Q: A phenylalanine in a target helix meets the starting binder with both its ring and its backbone. The target is a ubiquitin-like domain-containing protein from Mucorales, and the binder is a 63-residue minibinder.

The target sequence is MNFKEFSKGFDQATVRDLKEKCKLLTNVPIATMKLQVSGANLKDDNATLSSVGVHTNAVITLNGELVDESVVKQTASGNPEEYGLMVRIAKIVDTLSDGTVDQIKEFEDMISSSSGRKLSENDKKKLQDKGIYLSEKIMQGLISLDGVECPSCFETARQRRRDGVRLSQQLLERVDKSRAVVRDLCKK

The starting binder is MLKPDKEPLAVAIQDENGKIVYGSIAELKLAKDYIDKNVPPPEPGTFNVFIRAITAEELKKLQ

In silico complex, binder last:
Amino acid sequence: MNFKEFSKGFDQATVRDLKEKCKLLTNVPIATMKLQVSGANLKDDNATLSSVGVHTNAVITLNGELVDESVVKQTASGNPEEYGLMVRIAKIVDTLSDGTVDQIKEFEDMISSSSGRKLSENDKKKLQDKGIYLSEKIMQGLISLDGVECPSCFETARQRRRDGVRLSQQLLERVDKSRAVVRDLCKK
Amino acid sequence: MLKPDKEPLAVAIQDENGKIVYGSIAELKLAKDYIDKNVPPPEPGTFNVFIRAITAEELKKLQ
């Protein structure tokens, strides 16, 4: 393993410089890399290490997804960073798929069991709040997906992001349709 | 007191078994006894990243 020193001295080294060094040494893509000092994530890549509490003799915890080389070879670029972006996209999509779909079904069932009945103001509030919550949860997923910056050469990652956006839009349409029904129920 | 204008950064990576798996020979020589004595192995699936500013005198000894 070849080791290269930073091009900068310690007082000028940034969180990004450290992440690049750790990537070189560990083969953990920056896209999945989390560095923690005393339980706090180092999120500002442009911050100097000293400004975020990293001093000489510091021990930082590195967490991240190791590269699956067989999957990397199958990506459009063959670049481990494309794999890292795909992992980030998958985690966002899993959050939507693991639980949110079931919550939408529950919401739809609540609406069906309320049809044809006179609803209390408390029941109306509960249905309205559930619809708002689900819409907000899905919109946060869309915002997160939009925030995954995929270079044009990372076509496999870009396709995975497009698929996640499509799923999110489909889920949002389901929720919006149900909220329209709730709106009609609440008029009565 | 005067501080050095520039200190190179040395990095060593310790795996879950406490073994230094990445680092220059310089970093291994400077850091191994300290890490072995003072730094417990990290949680499984993570690494410890040990960071040290290298003085100009230390750098000369290592080159």

How do they fit together?

A: That residue, target Phe10, touches binder Leu9, Ile51 and Ala53 and forms a backbone hydrogen bond with binder Glu7. The binder's third strand pairs with the target strand running from Asn57 to Asn63, while its first strand lies against the target helix bearing Lys21 and Leu25. All structures and binding outcomes here are computational estimates, and none has been measured.

Q: With the start as the reference, what about binder isoleucine 13 to glutamine, phenylalanine 50 to methionine and arginine 52 to phenylalanine?

A: Ile13, on the first strand, touches target Cys22, Leu25 and Thr26. On the third, Phe50 rests against target Asn57 and Arg52 hydrogen-bonds to it. The mutant ranks far lower and has no reliable pose. Glutamine may suit that largely nonpolar patch poorly, but the effects cannot be separated.

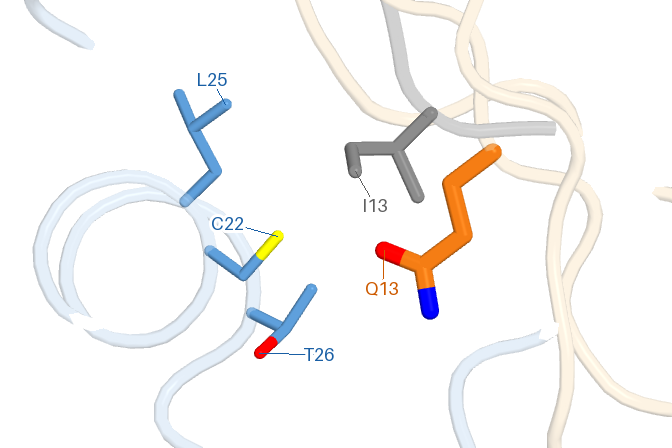
Isoleucine 13 to glutamine, overlaid on the reference pose, with the old side chain gray, the new one orange and target Cys22, Leu25 and Thr26 blue. Dashes in these pictures mark polar contacts in a single prediction; the text follows the consensus of the predictions, so the two can differ.

Q: What about valine 49 to isoleucine?

A: Binder Val49 pairs backbones with target Ile60 and nestles among Cys22, Ile60 and Leu62. The substitution is predicted to diminish binding. Its placement is uncertain, but the pocket may lack room for another carbon.

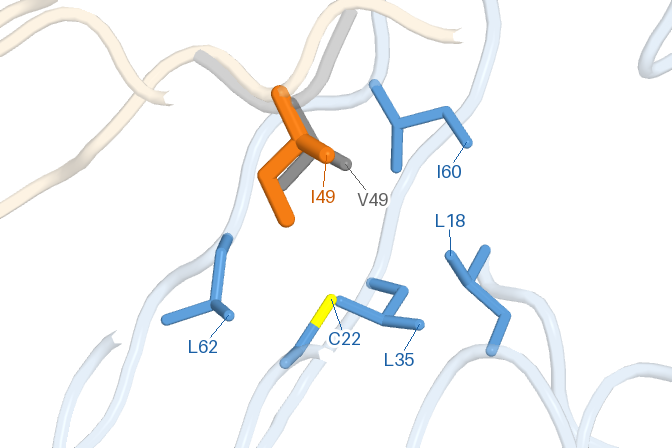
Valine 49 to isoleucine, with target Cys22, Ile60 and Leu62.

Q: And valine 11 to lysine?

A: Binder Val11, on the first strand, lies against target Lys21 and Leu25. By the model, this mutant is far less likely to bind. No dependable pose emerges; burying a positive charge beside a target lysine is probably costly.

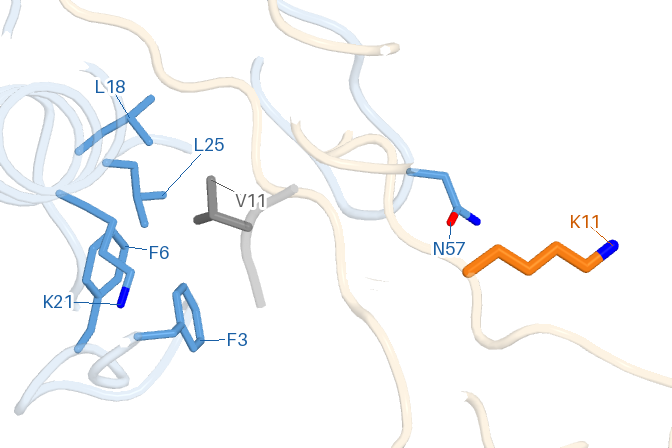
Valine 11 to lysine, overlaid on the reference pose near target Leu18, Lys21 and Leu25.

Q: How does phenylalanine 50 to histidine fare?

A: Binder Phe50 covers target Asn57. Histidine is inferior by the score, and its contacts cannot be trusted. A smaller, more polar ring may cover that surface less well.

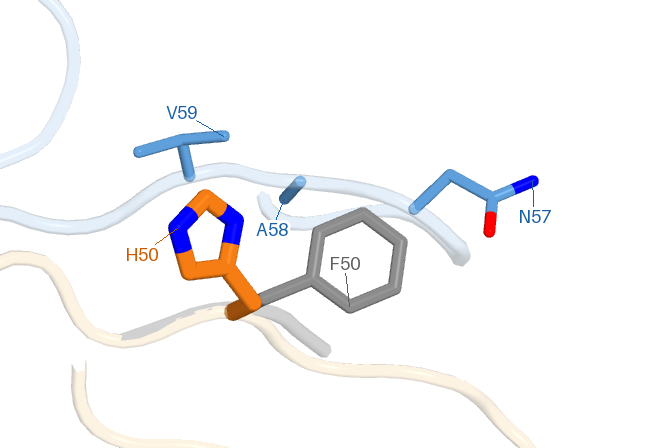
Phenylalanine 50 to histidine, with target Asn57, Ala58 and Val59.

Q: What about phenylalanine 47 to tyrosine?

A: Binder Phe47, on the third strand, pairs backbones with target Leu62 and touches Leu62 and Leu66. The mutant ranks higher and becomes the reference. Tyr47 keeps its hold on Leu62 and meets target Thr26 instead of Leu66, while binder Arg52 loses its hydrogen bond to target Asn57. A ring with a polar tip may suit the partly polar surroundings of Thr26.

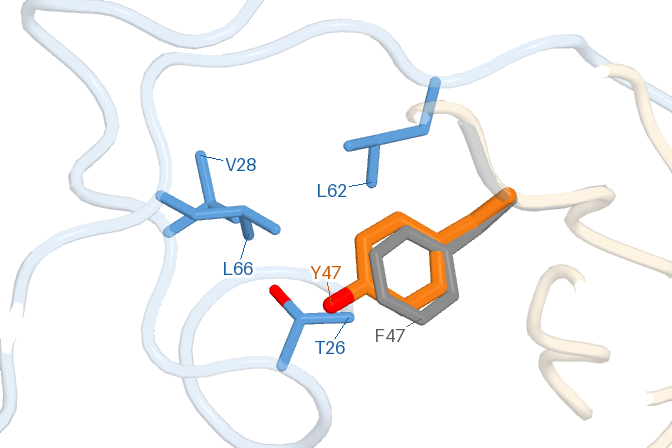
Phenylalanine 47 to tyrosine, with target Thr26, Val28, Leu62 and Leu66.

Q: And glycine 23 to aspartate, glutamate 27 to leucine and arginine 52 to tyrosine together?

A: Binder Gly23, in a loop, grazes target Lys21 and Leu25. Glu27, in the binder's first helix, forms a salt bridge with that lysine, and Arg52 brushes target Thr56 and Asn57. The combination is predicted to destabilize the complex greatly, leaving no credible pose. Leucine cannot keep the salt bridge, which may contribute, but no substitution is isolated.

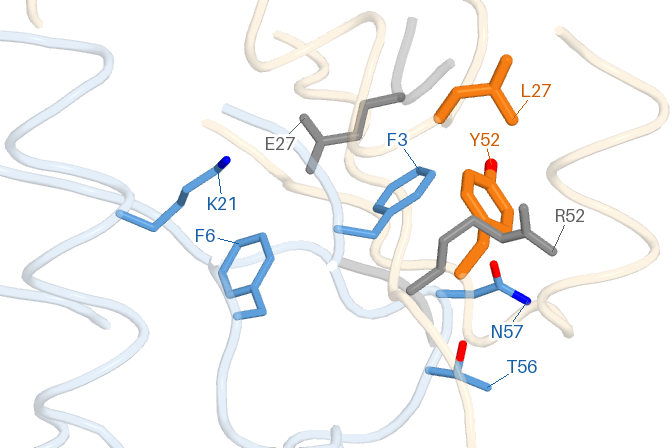
Arginine 52 to tyrosine and glutamate 27 to leucine, overlaid on the reference pose near target Lys21, Thr56 and Asn57.

Q: What happens with glutamate 7 to asparagine, phenylalanine 50 to tyrosine and arginine 52 to methionine?

A: Binder Glu7 bonds from its loop to the backbone of target Phe10, while Phe50 leans on target Asn57 and Arg52 skims Thr56 and Asn57. This mutant is far inferior by the score. Tyr50 adds a hydrogen bond to Asn57 and Met52 stays peripheral, but Asn7 has no lasting contact. Binder Ile13, Val21 and Tyr34 also lose target Cys22, Leu25 and Asn57, respectively. These scattered losses plausibly outweigh the new bond.

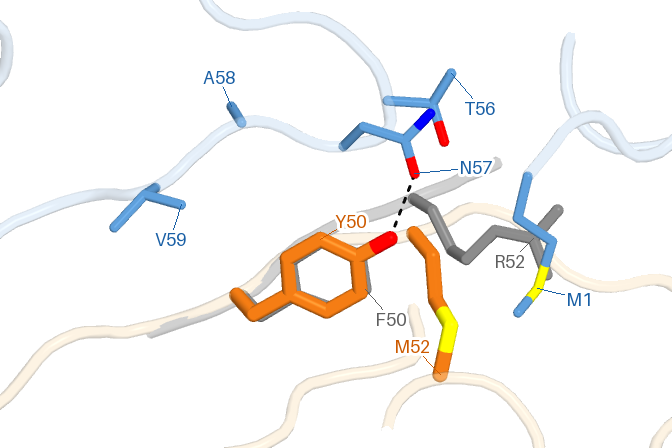
Phenylalanine 50 to tyrosine and arginine 52 to methionine, with target Thr56, Asn57 and Val59.

Q: How about leucine 9 to glycine, tyrosine 22 to methionine and isoleucine 54 to lysine?

A: Leu9, on the binder's first strand, contacts target Phe6, Phe10 and Leu49. Loop residue Tyr22 just reaches target Leu25, and third-strand Ile54 meets target Phe3. The mutant ranks far lower and cannot be placed reliably. Removing hydrophobic contact with the phenylalanines is a likely cause, though each substitution's share is unknown.

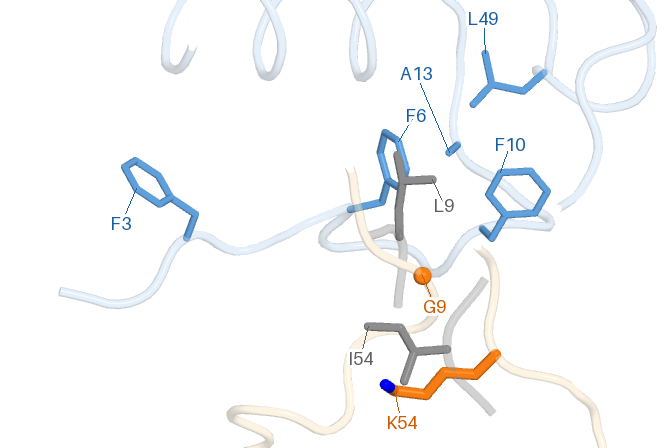
Leucine 9 to glycine and isoleucine 54 to lysine, with target Phe3, Phe6, Phe10 and Leu49.

Q: And proline 8 to tyrosine?

A: Binder Pro8, on the first strand, sits against target Phe3. Tyrosine is predicted to diminish binding sharply. Without a trustworthy pose, the contacts offer no explanation.

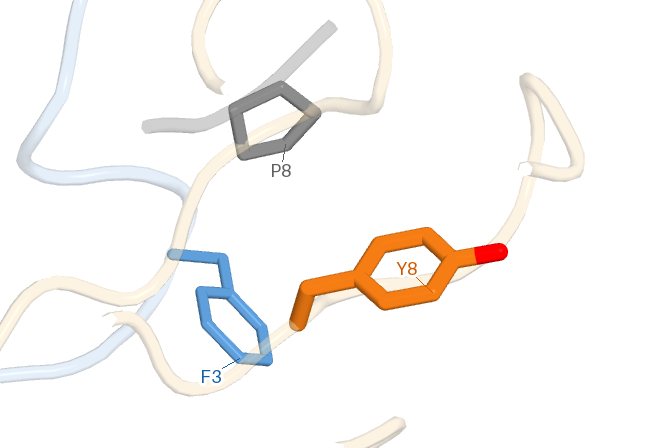
Proline 8 to tyrosine, overlaid on the reference pose beside target Phe3.

Q: What about proline 8 to tyrosine with valine 21 to lysine and isoleucine 51 to valine?

A: Binder Pro8 touches target Phe3, and Val21, on the second strand, touches target Leu25. Ile51 sits among target Phe10, Leu18 and Ile60, with backbone bonds to Asn57 and Ala58. This mutant is superior by the score, so all three substitutions join Tyr47 in the reference.

Tyr8 now lies along target Phe6, Lys8 and Gly9, and binder Lys21 still touches Leu25. Val51 keeps the backbone bonds but trades target Ile60 for Val54. Binder Leu2 gains target Phe6, and Leu9 gains target Ala13 and Lys21. Since Tyr8 alone ranks far lower, its effect appears to depend on the accompanying substitutions.

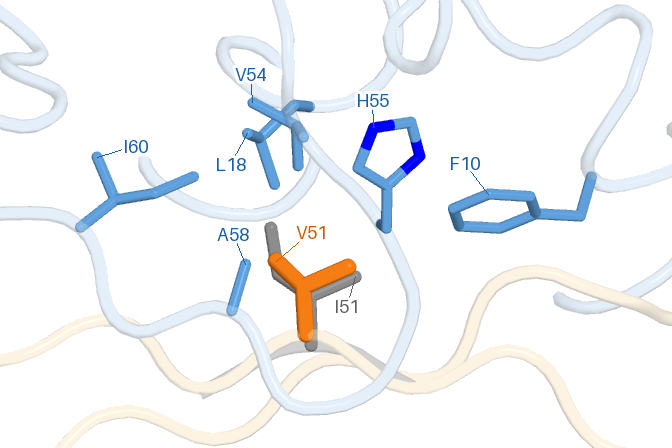
Isoleucine 51 to valine, with target Phe10, Leu18, Val54 and Ile60.

Q: How does glycine 23 to histidine fare?

A: Binder Gly23 now grazes target Glu5 and Leu25. The mutant ranks about level, and the reference stays. His23 only brushes Leu25, so it probably adds little.

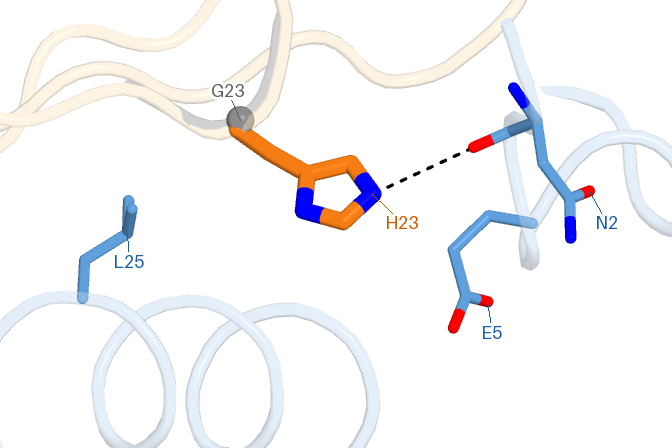
Glycine 23 to histidine, with target Asn2, Glu5 and Leu25.

Q: And tyrosine 34 to serine?

A: Tyr34 reaches target Asn57 from the binder's first helix. Predicted binding is essentially unchanged, and the reference keeps tyrosine. Ser34 has no stable contact, and binder Val51 loses target Leu18. The ring seems dispensable here.

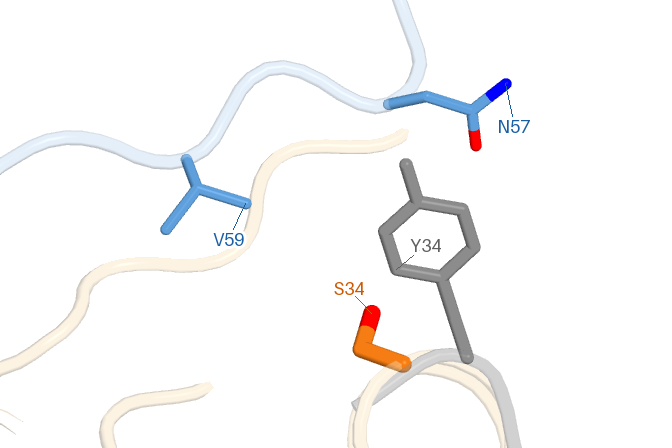
Tyrosine 34 to serine, with target Asn57 and Val59.

Q: What about leucine 2 to tyrosine?

A: Leu2, in the binder's opening loop, touches target Phe6. The mutant is comparable by the score and is not carried forward. Tyr2 meets target Ser7 instead, while binder Tyr8 and Leu59 lose Phe6. This edge may tolerate several arrangements.

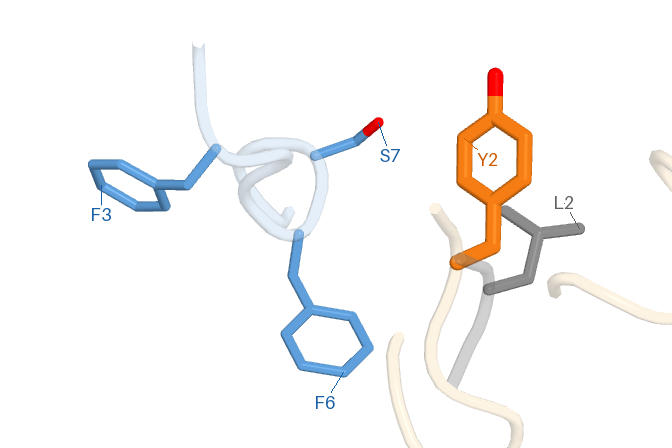
Leucine 2 to tyrosine, with target Phe3, Phe6 and Ser7.

Q: And glycine 23 to aspartate?

A: Binder Gly23 still makes only glancing contact with target Glu5 and Leu25. The substitution is predicted to stabilize the complex and enters the reference. Asp23 forms a salt bridge with target Lys21, which apparently outweighs both the nearby negative charge of Glu5 and binder Leu9 losing target Lys21 and Leu49. The earlier mutant containing Asp23 may therefore suffer from its other substitutions, although the backgrounds differ.

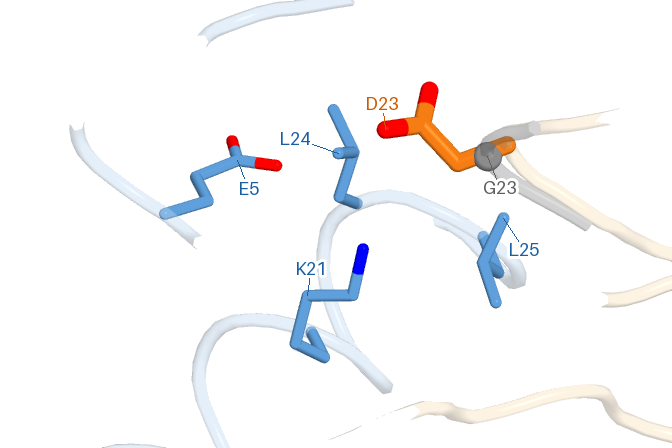
Glycine 23 to aspartate, with target Glu5, Lys21, Leu24 and Leu25.

Q: What does valine 51 to isoleucine do?

A: Binder Val51 touches target Phe10, Leu18 and Val54 and pairs backbones with Asn57 and Ala58. By the model, the mutant is about as likely to bind, so valine stays. Ile51 retains those contacts and adds packing against target Ala58 and Ile60, while binder Tyr34 gains target Val59. The pocket seems to accept either size, and extra contacts need not raise the rank.

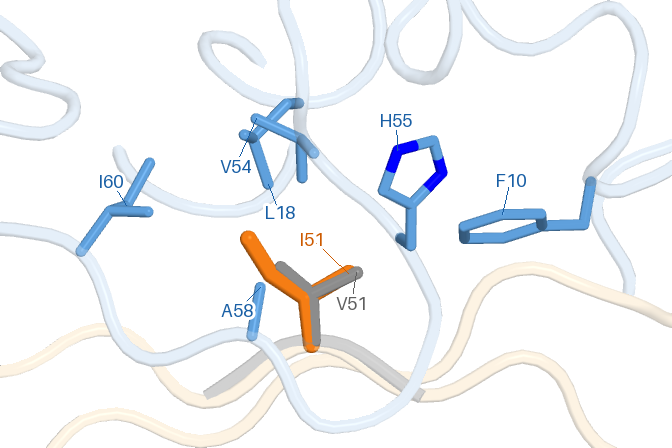
Valine 51 to isoleucine, with target Phe10, Leu18, Val54, Ala58 and Ile60.

Q: How about the binder's lysine 21 to isoleucine?

A: That lysine rests on target Leu25. The mutant ranks lower. Ile21 still touches Leu25, but contacts shift elsewhere. Binder Leu9 regains target Lys21 and Leu49, Val11 trades target Leu18 for Leu25, and binder Tyr34 and Thr46 lose target Asn57 and Thr61, respectively. A flexible side chain may fit better than a branched one, though the contacts do not settle why.

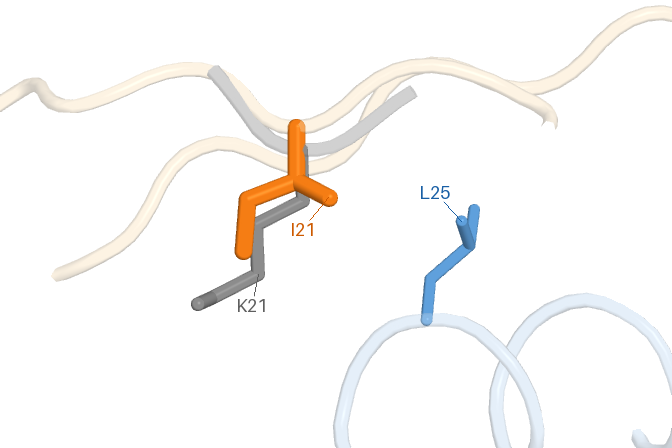
Binder lysine 21 to isoleucine, with target Leu25.

Q: And threonine 46 to glutamate?

A: Binder Thr46, in the loop before the third strand, touches target Thr61. Glutamate is predicted to diminish binding, so the reference stands. Glu46 reaches target Thr61 and Asn63, and binder Leu9 regains target Leu49, but these contacts do not explain the decline.

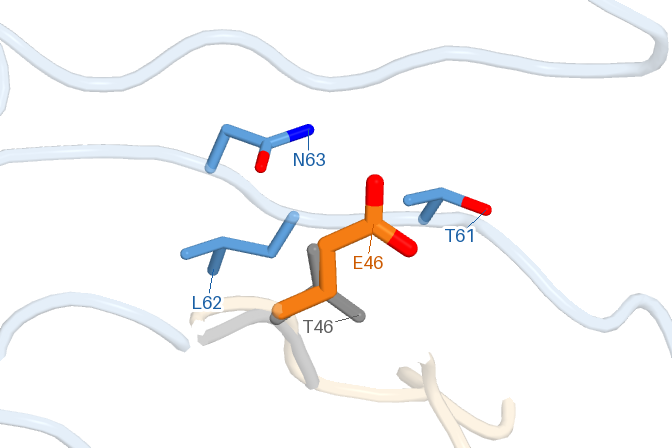
Threonine 46 to glutamate, with target Thr61, Leu62 and Asn63.

Q: Which design ranks highest overall?

A: It combines proline 8 to tyrosine, valine 21 to lysine, glycine 23 to aspartate, phenylalanine 47 to tyrosine and isoleucine 51 to valine. It ranks far higher than the start, and its interface is predicted with confidence.

Its sequence is MLKPDKEYLAVAIQDENGKIKYDSIAELKLAKDYIDKNVPPPEPGTYNVFVRAITAEELKKLQ

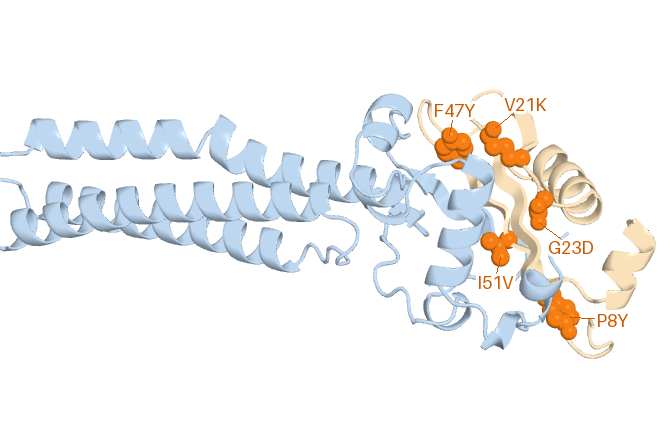
The final complex, with the target pale blue, the binder pale orange and side chains that differ from the start as orange spheres.

Q: What does this target want from a binder?

A: The predictions favor a third strand that pairs with the target's backbone, carrying tyrosine at 47, valine at 49, phenylalanine at 50 and either valine or isoleucine at 51. They favor keeping binder Glu7's backbone bond to target Phe10 and nonpolar side chains at binder positions 9, 11 and 13, though of these positions only 11 is varied alone. Target Lys21 appears to welcome acidic partners, Asp23 and, less certainly, Glu27. Binder Tyr8 is favored only in combination, in designs that also carry lysine at 21, while positions 2 and 34 look tolerant.

On the binder, the predictions argue against lysine at 11, isoleucine at 21 or 49, glutamate at 46 and histidine at 50.